The target is L-arabinitol 4-dehydrogenase from leotiomyceta.

Target sequence: MKFAADPPSTHGTLSRYFKIPEDFAYRIPDSINLIEAVLVEPLSVAVHGVRLADVRPGHRVIVQGAGAVGYLTAATAWAYGAKQVVITDINANKLEFAGKGLNCQTFKPQSSSTPEQDAARLKQETGLVDGADVVLECTGVESSAQLGIYTLRRGGVFVQIGLGKAMQTLPLHAMCEREMVFKTSFRYGPGDFEIALGLLESGKVSVSSLVSSVTPFNKAPEAWKKTMNGEGIKNLIQGVQD

Starting minibinder: MKKKKVLVIDEDGDSVLYNAPEDEDIEEVKKLAKEVMEAFKKYVEDGDEEVFEKVKKINKEFPVIISLSSS

Computed backbone of the complex, before any changes:
């Protein structure tokens, strides 16, 4: 009888390494409304990824995923001085929302295309002749990570932010040819919340449009079921009126 | 006395945002938020209604918004 076929694979997913070391409590500036404040957490995830990528003025950045973290990652890349931001998603409605809201280029991968074919089309459509300086992967989807790697320039930086299947296949030959830097990101760390608060307070990042629903407390189980089914971007449950 | 908005994030990344009195000890704010979140999760997962009593206690003094993340 076999249990886990390989102990190293279970060690790579040890849940205690994914927990926040301690609870965080942050004072929110009075200039930031309560609805905006609840988006500081996903904005902190975005800030963490952008900092790990070392996004700099003049960078050409691809952000993969147009959900809350992807949207905020693209907004943060703009705030860090990116000269070009391309956001990708398979959902056309999310792409349209992000493209208009952030004034960024959009790209929709095709189910009939390989990640390499999609990357070639992306570079042609967006003018990324030599490839992107930075790719920030917010979906955790294997084919998205493969697409992002093929869009990188030589020496470019890829940051895996989104979590997906524990084991994923990546195009190692293409990665070696590019001499790329591959980094991983987990949630957030010291300084990220302070930067996120600063981005909100200064108005460099705006987040109110990302709230999908606000539900009375006595209907919370219904909102919870929708959240568990992946419906919406950010769902709030109101305990009291202010 | 002025109130302060405090965001408390638990180990699962879910959060509680509430207004506390300006002079309230931040560690007491964290403790109350964790108790509310733990009770809330029992409510939404198991139907345990203890959370209503805890929220009523806080609603007298500290308004609350709970933010849920898809994960």
């Amino acid at each position: 009888m076999k249990f886990a076929a390989d102990p190293p694979s279970t060690h790579g997913t040890l849940s205690r390494y994914f927990k926040i070391p301690e609870d965080f409590a942050y004072r929110i500036p009075d200039s930031i409304n309560l609805i905006e404040a609840v988006l500081v957490e996903p904005l902190s995830v975005a800030v963490h990824g952008v900092r790990l990528a070392d996004v700099r003025p003049g960078h050409r950045v691809i952000v993969q995923g147009a959900g809350a973290v992807g949207y905020l990652t693209a907004a943060t890349a703009w705030a860090y001085g990116a000269k070009q931001v391309v956001i990708t998603d398979i959902n056309a409605n999310k792409l349209e929302f992000a493209g208009k809201g952030l004034n960024c280029q959009t790209f929709k991968p095709q189910s009939s295309s390989t990640p390499e074919q999609d990357a070639a089309r992306l570079k042609q459509e967006t003018g990324l002749v030599d490839g992107a300086d930075v790719v920030l992967e917010c979906t955790g989807v294997e084919s998205s990570a493969q697409l992002g790697i093929y869009t990188l320039r030589r020496g470019g930086v890829f940051v895996q932010i989104g979590l997906g299947k524990a084991m994923q296949t990546l195009p190692l030959h293409a990665m070696c040819e590019r001499e790329m830097v591959f980094k991983t990101s987990f949630r957030y760390g010291p300084g990220d919340f302070e930067i996120a608060l600063g981005l909100l307070e200064s108005g460099k990042v705006s987040v109110s449009s990302l709230v999908s629903s606000v539900t009375p407390f006595n209907k919370a189980p219904e909102a919870w079921k929708k959240t568990m089914n992946g419906e919406g971007i950010k769902n709030l449950i109101q305990g009291v009126q202010d | 006395m002025k109130k302060k908005k405090v965001l408390v994030i638990d180990e699962d990344g879910d959060s509680v945002l509430y207004n506390a009195p300006e002079d309230e000890d931040i560690e007491e704010v964290k403790k109350l938020a964790k108790e509310v979140m733990e009770a809330f999760k029992k409510y939404v997962e198991d139907g345990d209604e203890e959370v209503f009593e805890k929220v009523k206690k806080i609603n007298k003094e500290f308004p609350v918004i709970i933010s849920l993340s898809s994960s």

Nothing here has been measured: every structure and every effect on binding is a model's prediction.

## Variant 1: Asn59→Thr + Ser71→Asn

With Asn59→Thr + Ser71→Asn, the binder is superior to the starting design by the score and becomes the parent, the design on which further replacements are made. In helix 2, Asn59 rests against target Gly239 and Val240, whereas Thr59 only grazes Val240. The terminal Asn71 now brushes target Lys94, and binder Ile65 gains a hydrophobic contact with target Leu236. That contact may help, but neither replacement can be credited alone.

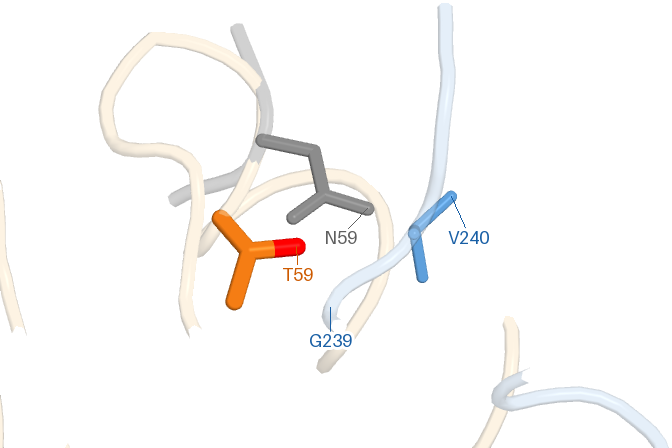
Asn59→Thr, with the old side chain in gray, the new one in orange, and target Gly239 and Val240 in blue. These views use one predicted model apiece and draw its polar contacts as dashes; some don't hold up in repeat predictions, and the text doesn't count them.

## Variant 2: Leu68→Phe

Leu68→Phe is about level with the parent by the score and is not kept. Either side chain at this strand 3 position lies against target Trp224, Thr227 and Ile237, although the ring loses Ala223. The backbone hydrogen bond to target Asn235 survives a shift in the binder's placement. The site seems to tolerate a larger hydrophobic group without rewarding it.

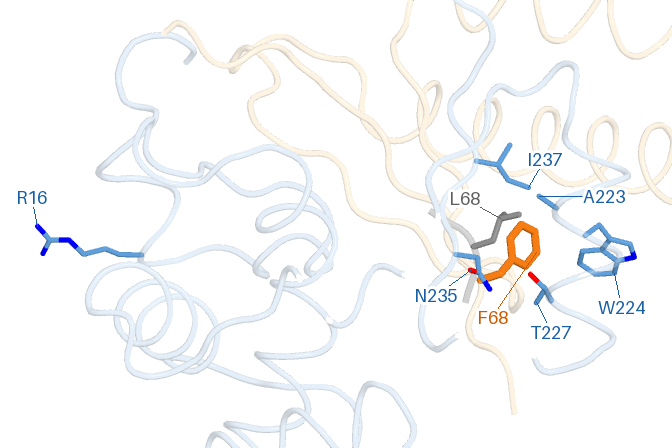
Leu68→Phe among target Ala223, Trp224, Thr227, Asn235 and Ile237.

## Variant 3: Val8→Ser + Val44→Glu

By the score, Val8→Ser + Val44→Glu is inferior. In the parent, Val8 in strand 1 touches target Ala25, and Val44 in helix 1 meets target Ala220 and Trp224. The variant cannot be placed reliably, so its contacts are unknown. Both replacements bring polar groups to nonpolar partners, which could be costly.

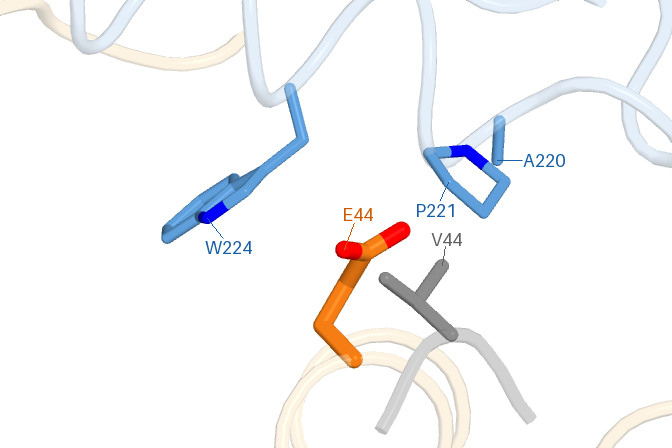
Val44→Glu beside target Ala220, Pro221 and Trp224.

## Variant 4: Val6→Ser + Val8→Ile

The strand 1 pair Val6→Ser + Val8→Ile is inferior by the score. The parent's Val6 only skims target Ala25 and Tyr26, while its Val8 sits against Ala25. No trustworthy complex emerges for the variant. Serine favors strands less than valine does, and isoleucine adds bulk, so either might disturb this segment.

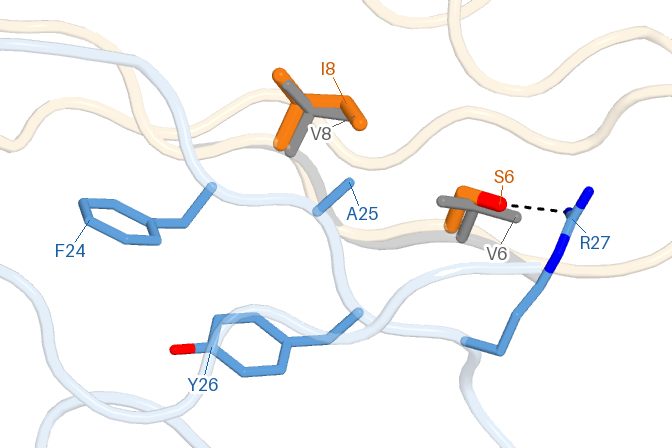
Val6→Ser + Val8→Ile alongside target Phe24, Ala25, Tyr26 and Arg27.

## Variant 5: Val8→Phe + Leu17→Trp

Val8→Phe + Leu17→Trp proves inferior by the score. The parent's Leu17, in strand 2, fits against target Leu34, Ala37 and Val38. Large aromatic groups here and at position 8 may crowd the interface, though the variant's placement is too uncertain to confirm it.

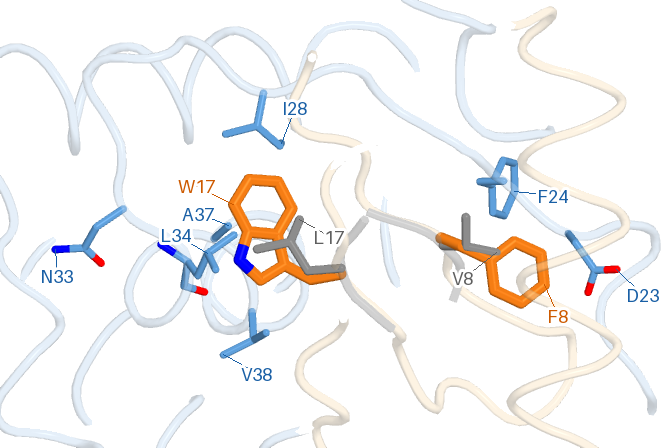
Val8→Phe + Leu17→Trp near target Phe24, Leu34, Ala37 and Val38.

## Variant 6: Val8→Gly + Asn71→Tyr

Val8→Gly + Asn71→Tyr is far inferior by the score. Glycine removes the side chain that meets target Ala25 and tends to loosen strands, while tyrosine enlarges a terminus that just reaches target Lys94. Again there is no dependable complex. Every variant lacking Val8 shares that problem, which suggests the valine matters, but each also carries a second replacement.

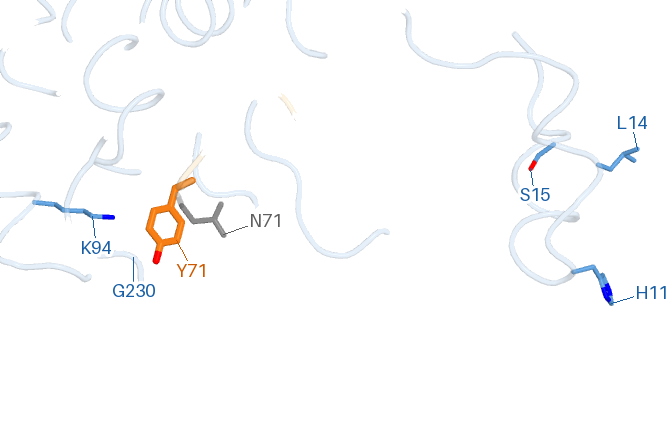
Asn71→Tyr with target His11, Leu14, Ser15, Lys94 and Gly230.

## Variant 7: Lys4→Glu

Lys4→Glu is far superior by the score and becomes the parent. Lys4, in the N-terminal loop, lies against target Arg27, bringing two positive charges together. One might expect glutamate to form a salt bridge there, yet Glu4 has no lasting target contact.

Instead the binder repositions. Its Lys5 releases target Ile28 and Ile32, its Val6 meets target Leu34, and its Val16 meets target Tyr26 and Glu41. The benefit probably comes from this wider rearrangement.

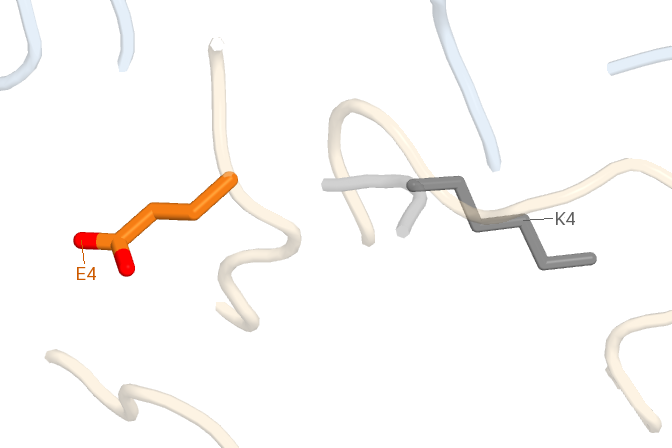
Lys4→Glu, with the old binder overlaid on the new pose and no target residue near enough to draw.

## Variant 8: Glu11→Pro + Val29→Ile

Glu11→Pro + Val29→Ile is superior by the score, and both replacements pass into the parent. Loop position 11 has no stable target partner before or after, and position 29 in helix 1 keeps touching target Phe24. Binder Leu7 now also reaches Phe24, while binder Asp14 approaches target Glu41 despite their like charges. Proline may stiffen the loop, or isoleucine may fill space better, but the contacts do not settle it.

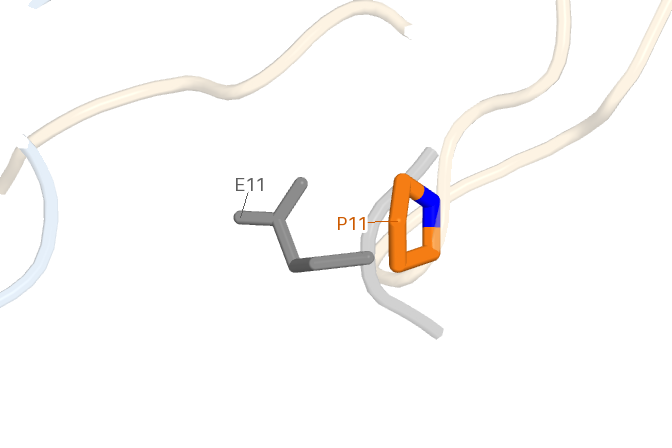
Glu11→Pro, with no target residue close enough to show.

## Variant 9: Pro63→Glu

By the score, Pro63→Glu is far inferior. Pro63, in the loop before strand 3, has no regular target partner, whereas Glu63 lies against the target's hydrophobic Leu34. The binder moves, and its Val6, Leu7 and Val8 lose target Leu34, Phe24 and Val38, respectively. Binder Lys5 returns to target Ile28, and binder Glu4 forms a salt bridge with target Arg27. These gains apparently cannot repay the lost strand 1 packing.

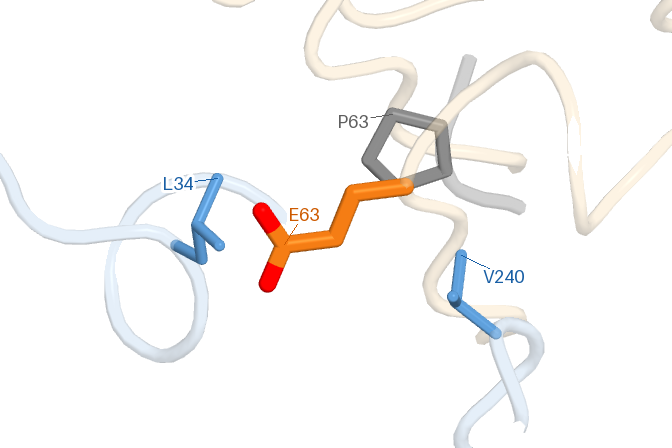
Pro63→Glu with target Leu34 and Val240.

## Variant 10: Asp25→Ser + Ile65→Leu

Asp25→Ser + Ile65→Leu comes out far inferior by the score. Binder loop position 25 has no persistent target contact in either form. In strand 3, Leu65 keeps isoleucine's target partners, Leu34, Val38 and Leu236, and adds Gln238. Locally this looks harmless, but the binder shifts, again trading strand 1 packing for the salt bridge to target Arg27. That trade is the likelier cost.

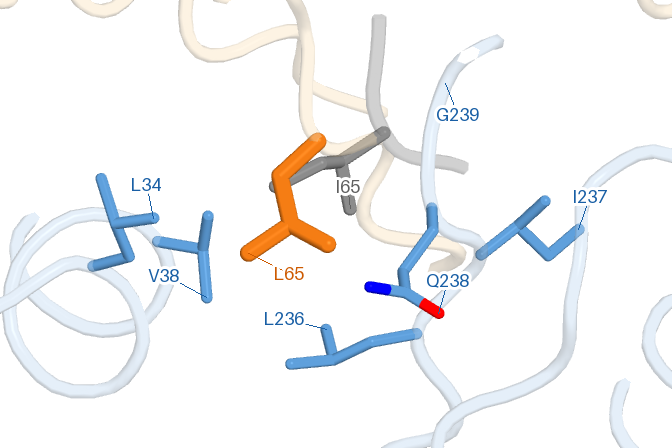
Ile65→Leu among target Leu34, Val38, Leu236 and Gln238.

## Variant 11: Asn71→Ser

Asn71→Ser is essentially tied by the score, so the parent stays. The backbone of binder Asn71 hydrogen-bonds to target Lys94, whereas Ser71 makes only glancing contact. A bond at a chain end, which is often mobile and exposed to water, seems to be worth little here.

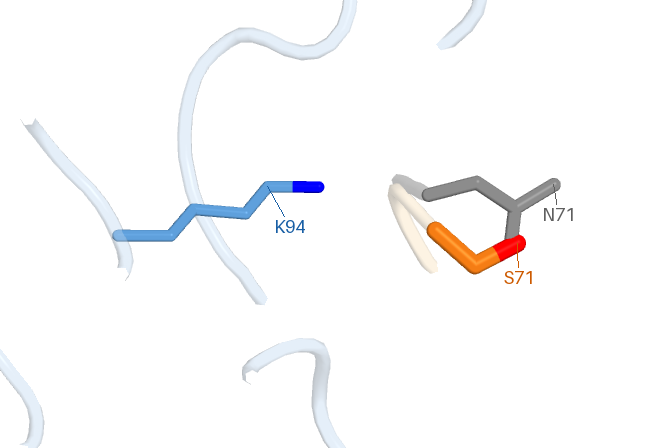
Asn71→Ser next to target Lys94.

## Variant 12: Pro63→Glu + Ile65→Leu

Together, Pro63→Glu + Ile65→Leu give a variant that is far inferior by the score. Leu65 again adds target Gln238, and the same strand 1 contacts disappear as the binder moves. This time Glu63 has no consistent partner, so a charge against target Leu34 cannot explain both Glu63 results. Proline may instead help set the backbone's path into strand 3.

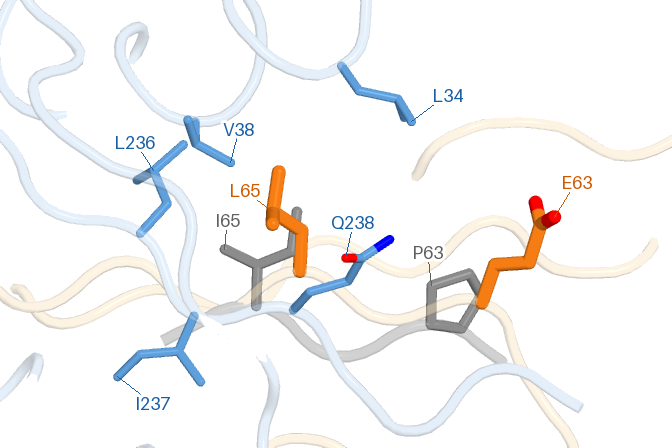
Pro63→Glu + Ile65→Leu near target Leu34, Val38, Leu236 and Gln238.

## Variant 13: Tyr18→Ser + Asn19→Leu

Tyr18→Ser + Asn19→Leu is inferior to the parent by the score. Tyr18, in strand 2, nestles among target Tyr26, Ile28, Ala37 and Phe193 and hydrogen-bonds to the Ala37 backbone. Serine merely grazes target residues 24 to 26. In the adjoining loop, Asn19 hydrogen-bonds to the backbone of target Tyr26 and Ile28, while Leu19 offers only packing against target Ile28 and Ala37. Either loss could account for the result.

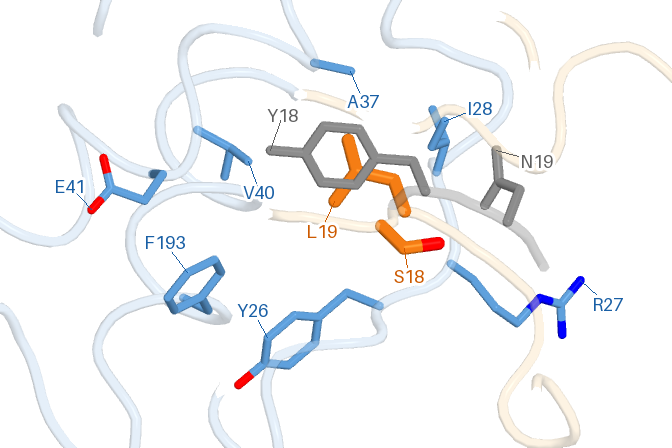
Tyr18→Ser + Asn19→Leu with target Tyr26, Ile28, Ala37 and Phe193.

## Variant 14: Tyr18→Phe + Lys60→Ile

By the score, Tyr18→Phe + Lys60→Ile is far inferior. Phenylalanine lacks only tyrosine's hydroxyl, yet Phe18 holds none of the old contacts, and the shifted binder loses strand 1 packing. In helix 2, Ile60 gives up a faint contact with target Asp242. The hydroxyl may anchor the ring through the backbone of target Ala37, although the second replacement prevents a firm conclusion.

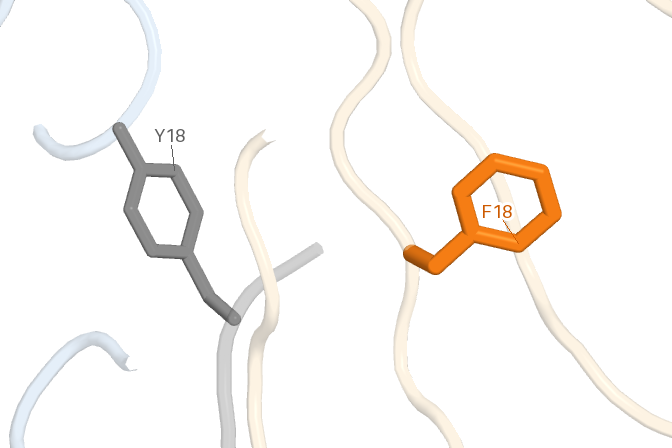
Tyr18→Phe, with the old binder superposed on the new pose and no target residue within drawing range.

## Variant 15: Leu68→Arg + Asn71→Asp

Leu68→Arg + Asn71→Asp is far inferior by the score. Arg68 still touches target Trp224 and Thr227 and keeps the backbone bond to Asn235, but no longer packs against target Asn235 or Ile237. Asp71 leaves target Lys94 for target Gly67, Ala68 and Val69. Since binder position 68 tolerates phenylalanine in an earlier parent, placing a charge in this largely hydrophobic site is a plausible cause, though Asp71 may contribute.

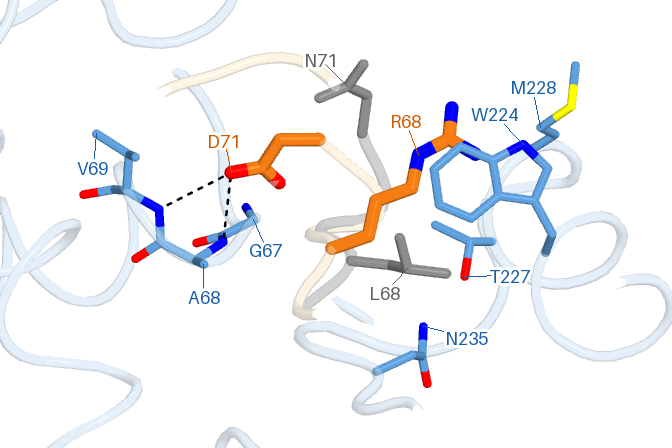
Leu68→Arg + Asn71→Asp with target Gly67, Ala68, Val69, Trp224, Thr227 and Asn235.

## Variant 16: Glu4→Lys + Tyr18→Phe

The combination Glu4→Lys + Tyr18→Phe ranks as far inferior by the score. Binder Lys4 returns to target Arg27, and binder Lys5 regains its backbone bond to target Ile28. Meanwhile Phe18 disengages and strand 1 loses its three hydrophobic contacts. Undoing Lys4→Glu is probably costly, but Phe18 accompanies a similar shift in variant 14, where Glu4 is present.

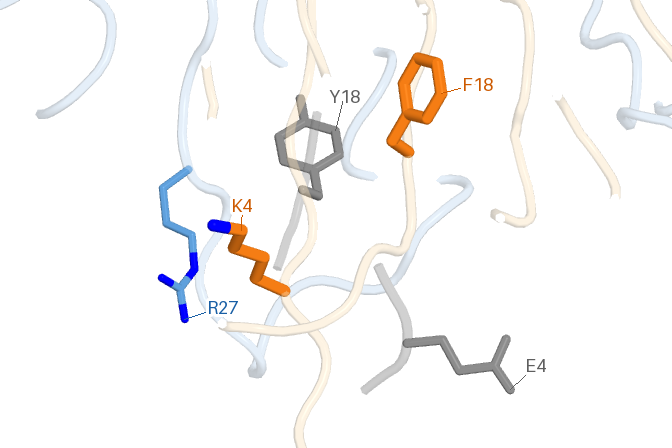
Glu4→Lys + Tyr18→Phe with target Arg27, the old binder overlaid on the new pose.

## Variant 17: Tyr18→Gln + Lys60→Asn

Tyr18→Gln + Lys60→Asn is inferior by the score. Of tyrosine's target partners, Gln18 retains only Ile28, while Asn60 skims target Asp242 much as lysine does. The lost aromatic packing and hydrogen bond at position 18 therefore seem the likelier explanation.

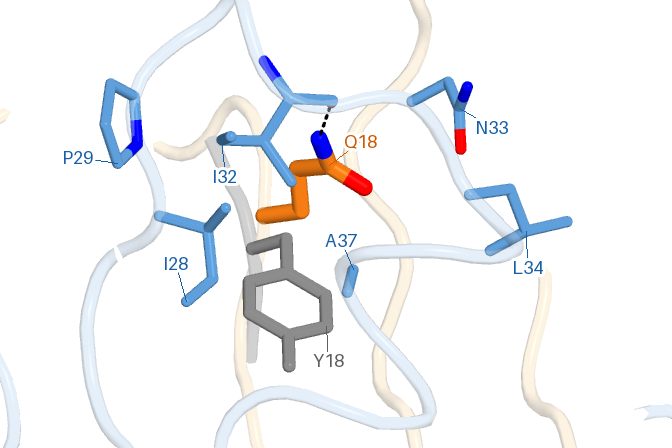
Tyr18→Gln near target Ile28, Leu34 and Ala37, with the old binder superposed on the new pose.

## The resulting design

The best design is variant 8, which carries Lys4→Glu + Glu11→Pro + Val29→Ile + Asn59→Thr + Ser71→Asn. It is far superior to the start by the score, and its interface is predicted with confidence.

Final sequence: MKKEKVLVIDPDGDSVLYNAPEDEDIEEIKKLAKEVMEAFKKYVEDGDEEVFEKVKKITKEFPVIISLSSN

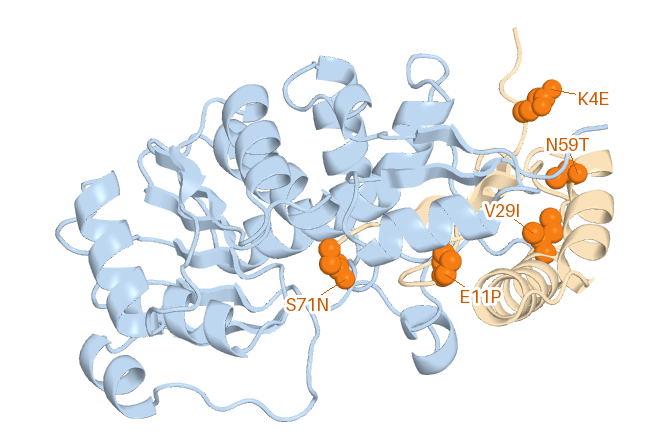
The whole final complex, with the target in pale blue, the binder in pale orange and side chains that differ from the start as orange spheres.

## What this target wants

The predictions favor a binder that pairs backbone to backbone with two stretches of the target. Binder Leu17 and Asn19 bond along target Phe24 and Tyr26, while binder Val64, Ile66 and Leu68 bond to target Gly239, Ile237 and Asn235.

Around these bonds, they favor hydrophobic side chains. Binder Val6, Leu7 and Val8 cover target Leu34, Phe24 and Val38, and binder Phe40, Tyr43, Val44 and Phe52 cover the target's patch around Phe217, Ala220 and Trp224. Binder position 68 suits leucine or phenylalanine. Position 18 does best with tyrosine, which supplies both a ring and a hydrogen bond, although it is only ever replaced in pairs.

Glu4 and Pro63 are favored even without lasting target contacts, probably because they influence how the binder sits. Position 71 accepts asparagine or serine.

The predictions argue against lysine at binder position 4 and glutamate at 63. With less certainty, they also argue against charges at 44 or 68, leucine at 65 and replacing Val8. Above all, they disfavor a salt bridge to target Arg27 when it comes at the expense of strand 1's hydrophobic packing.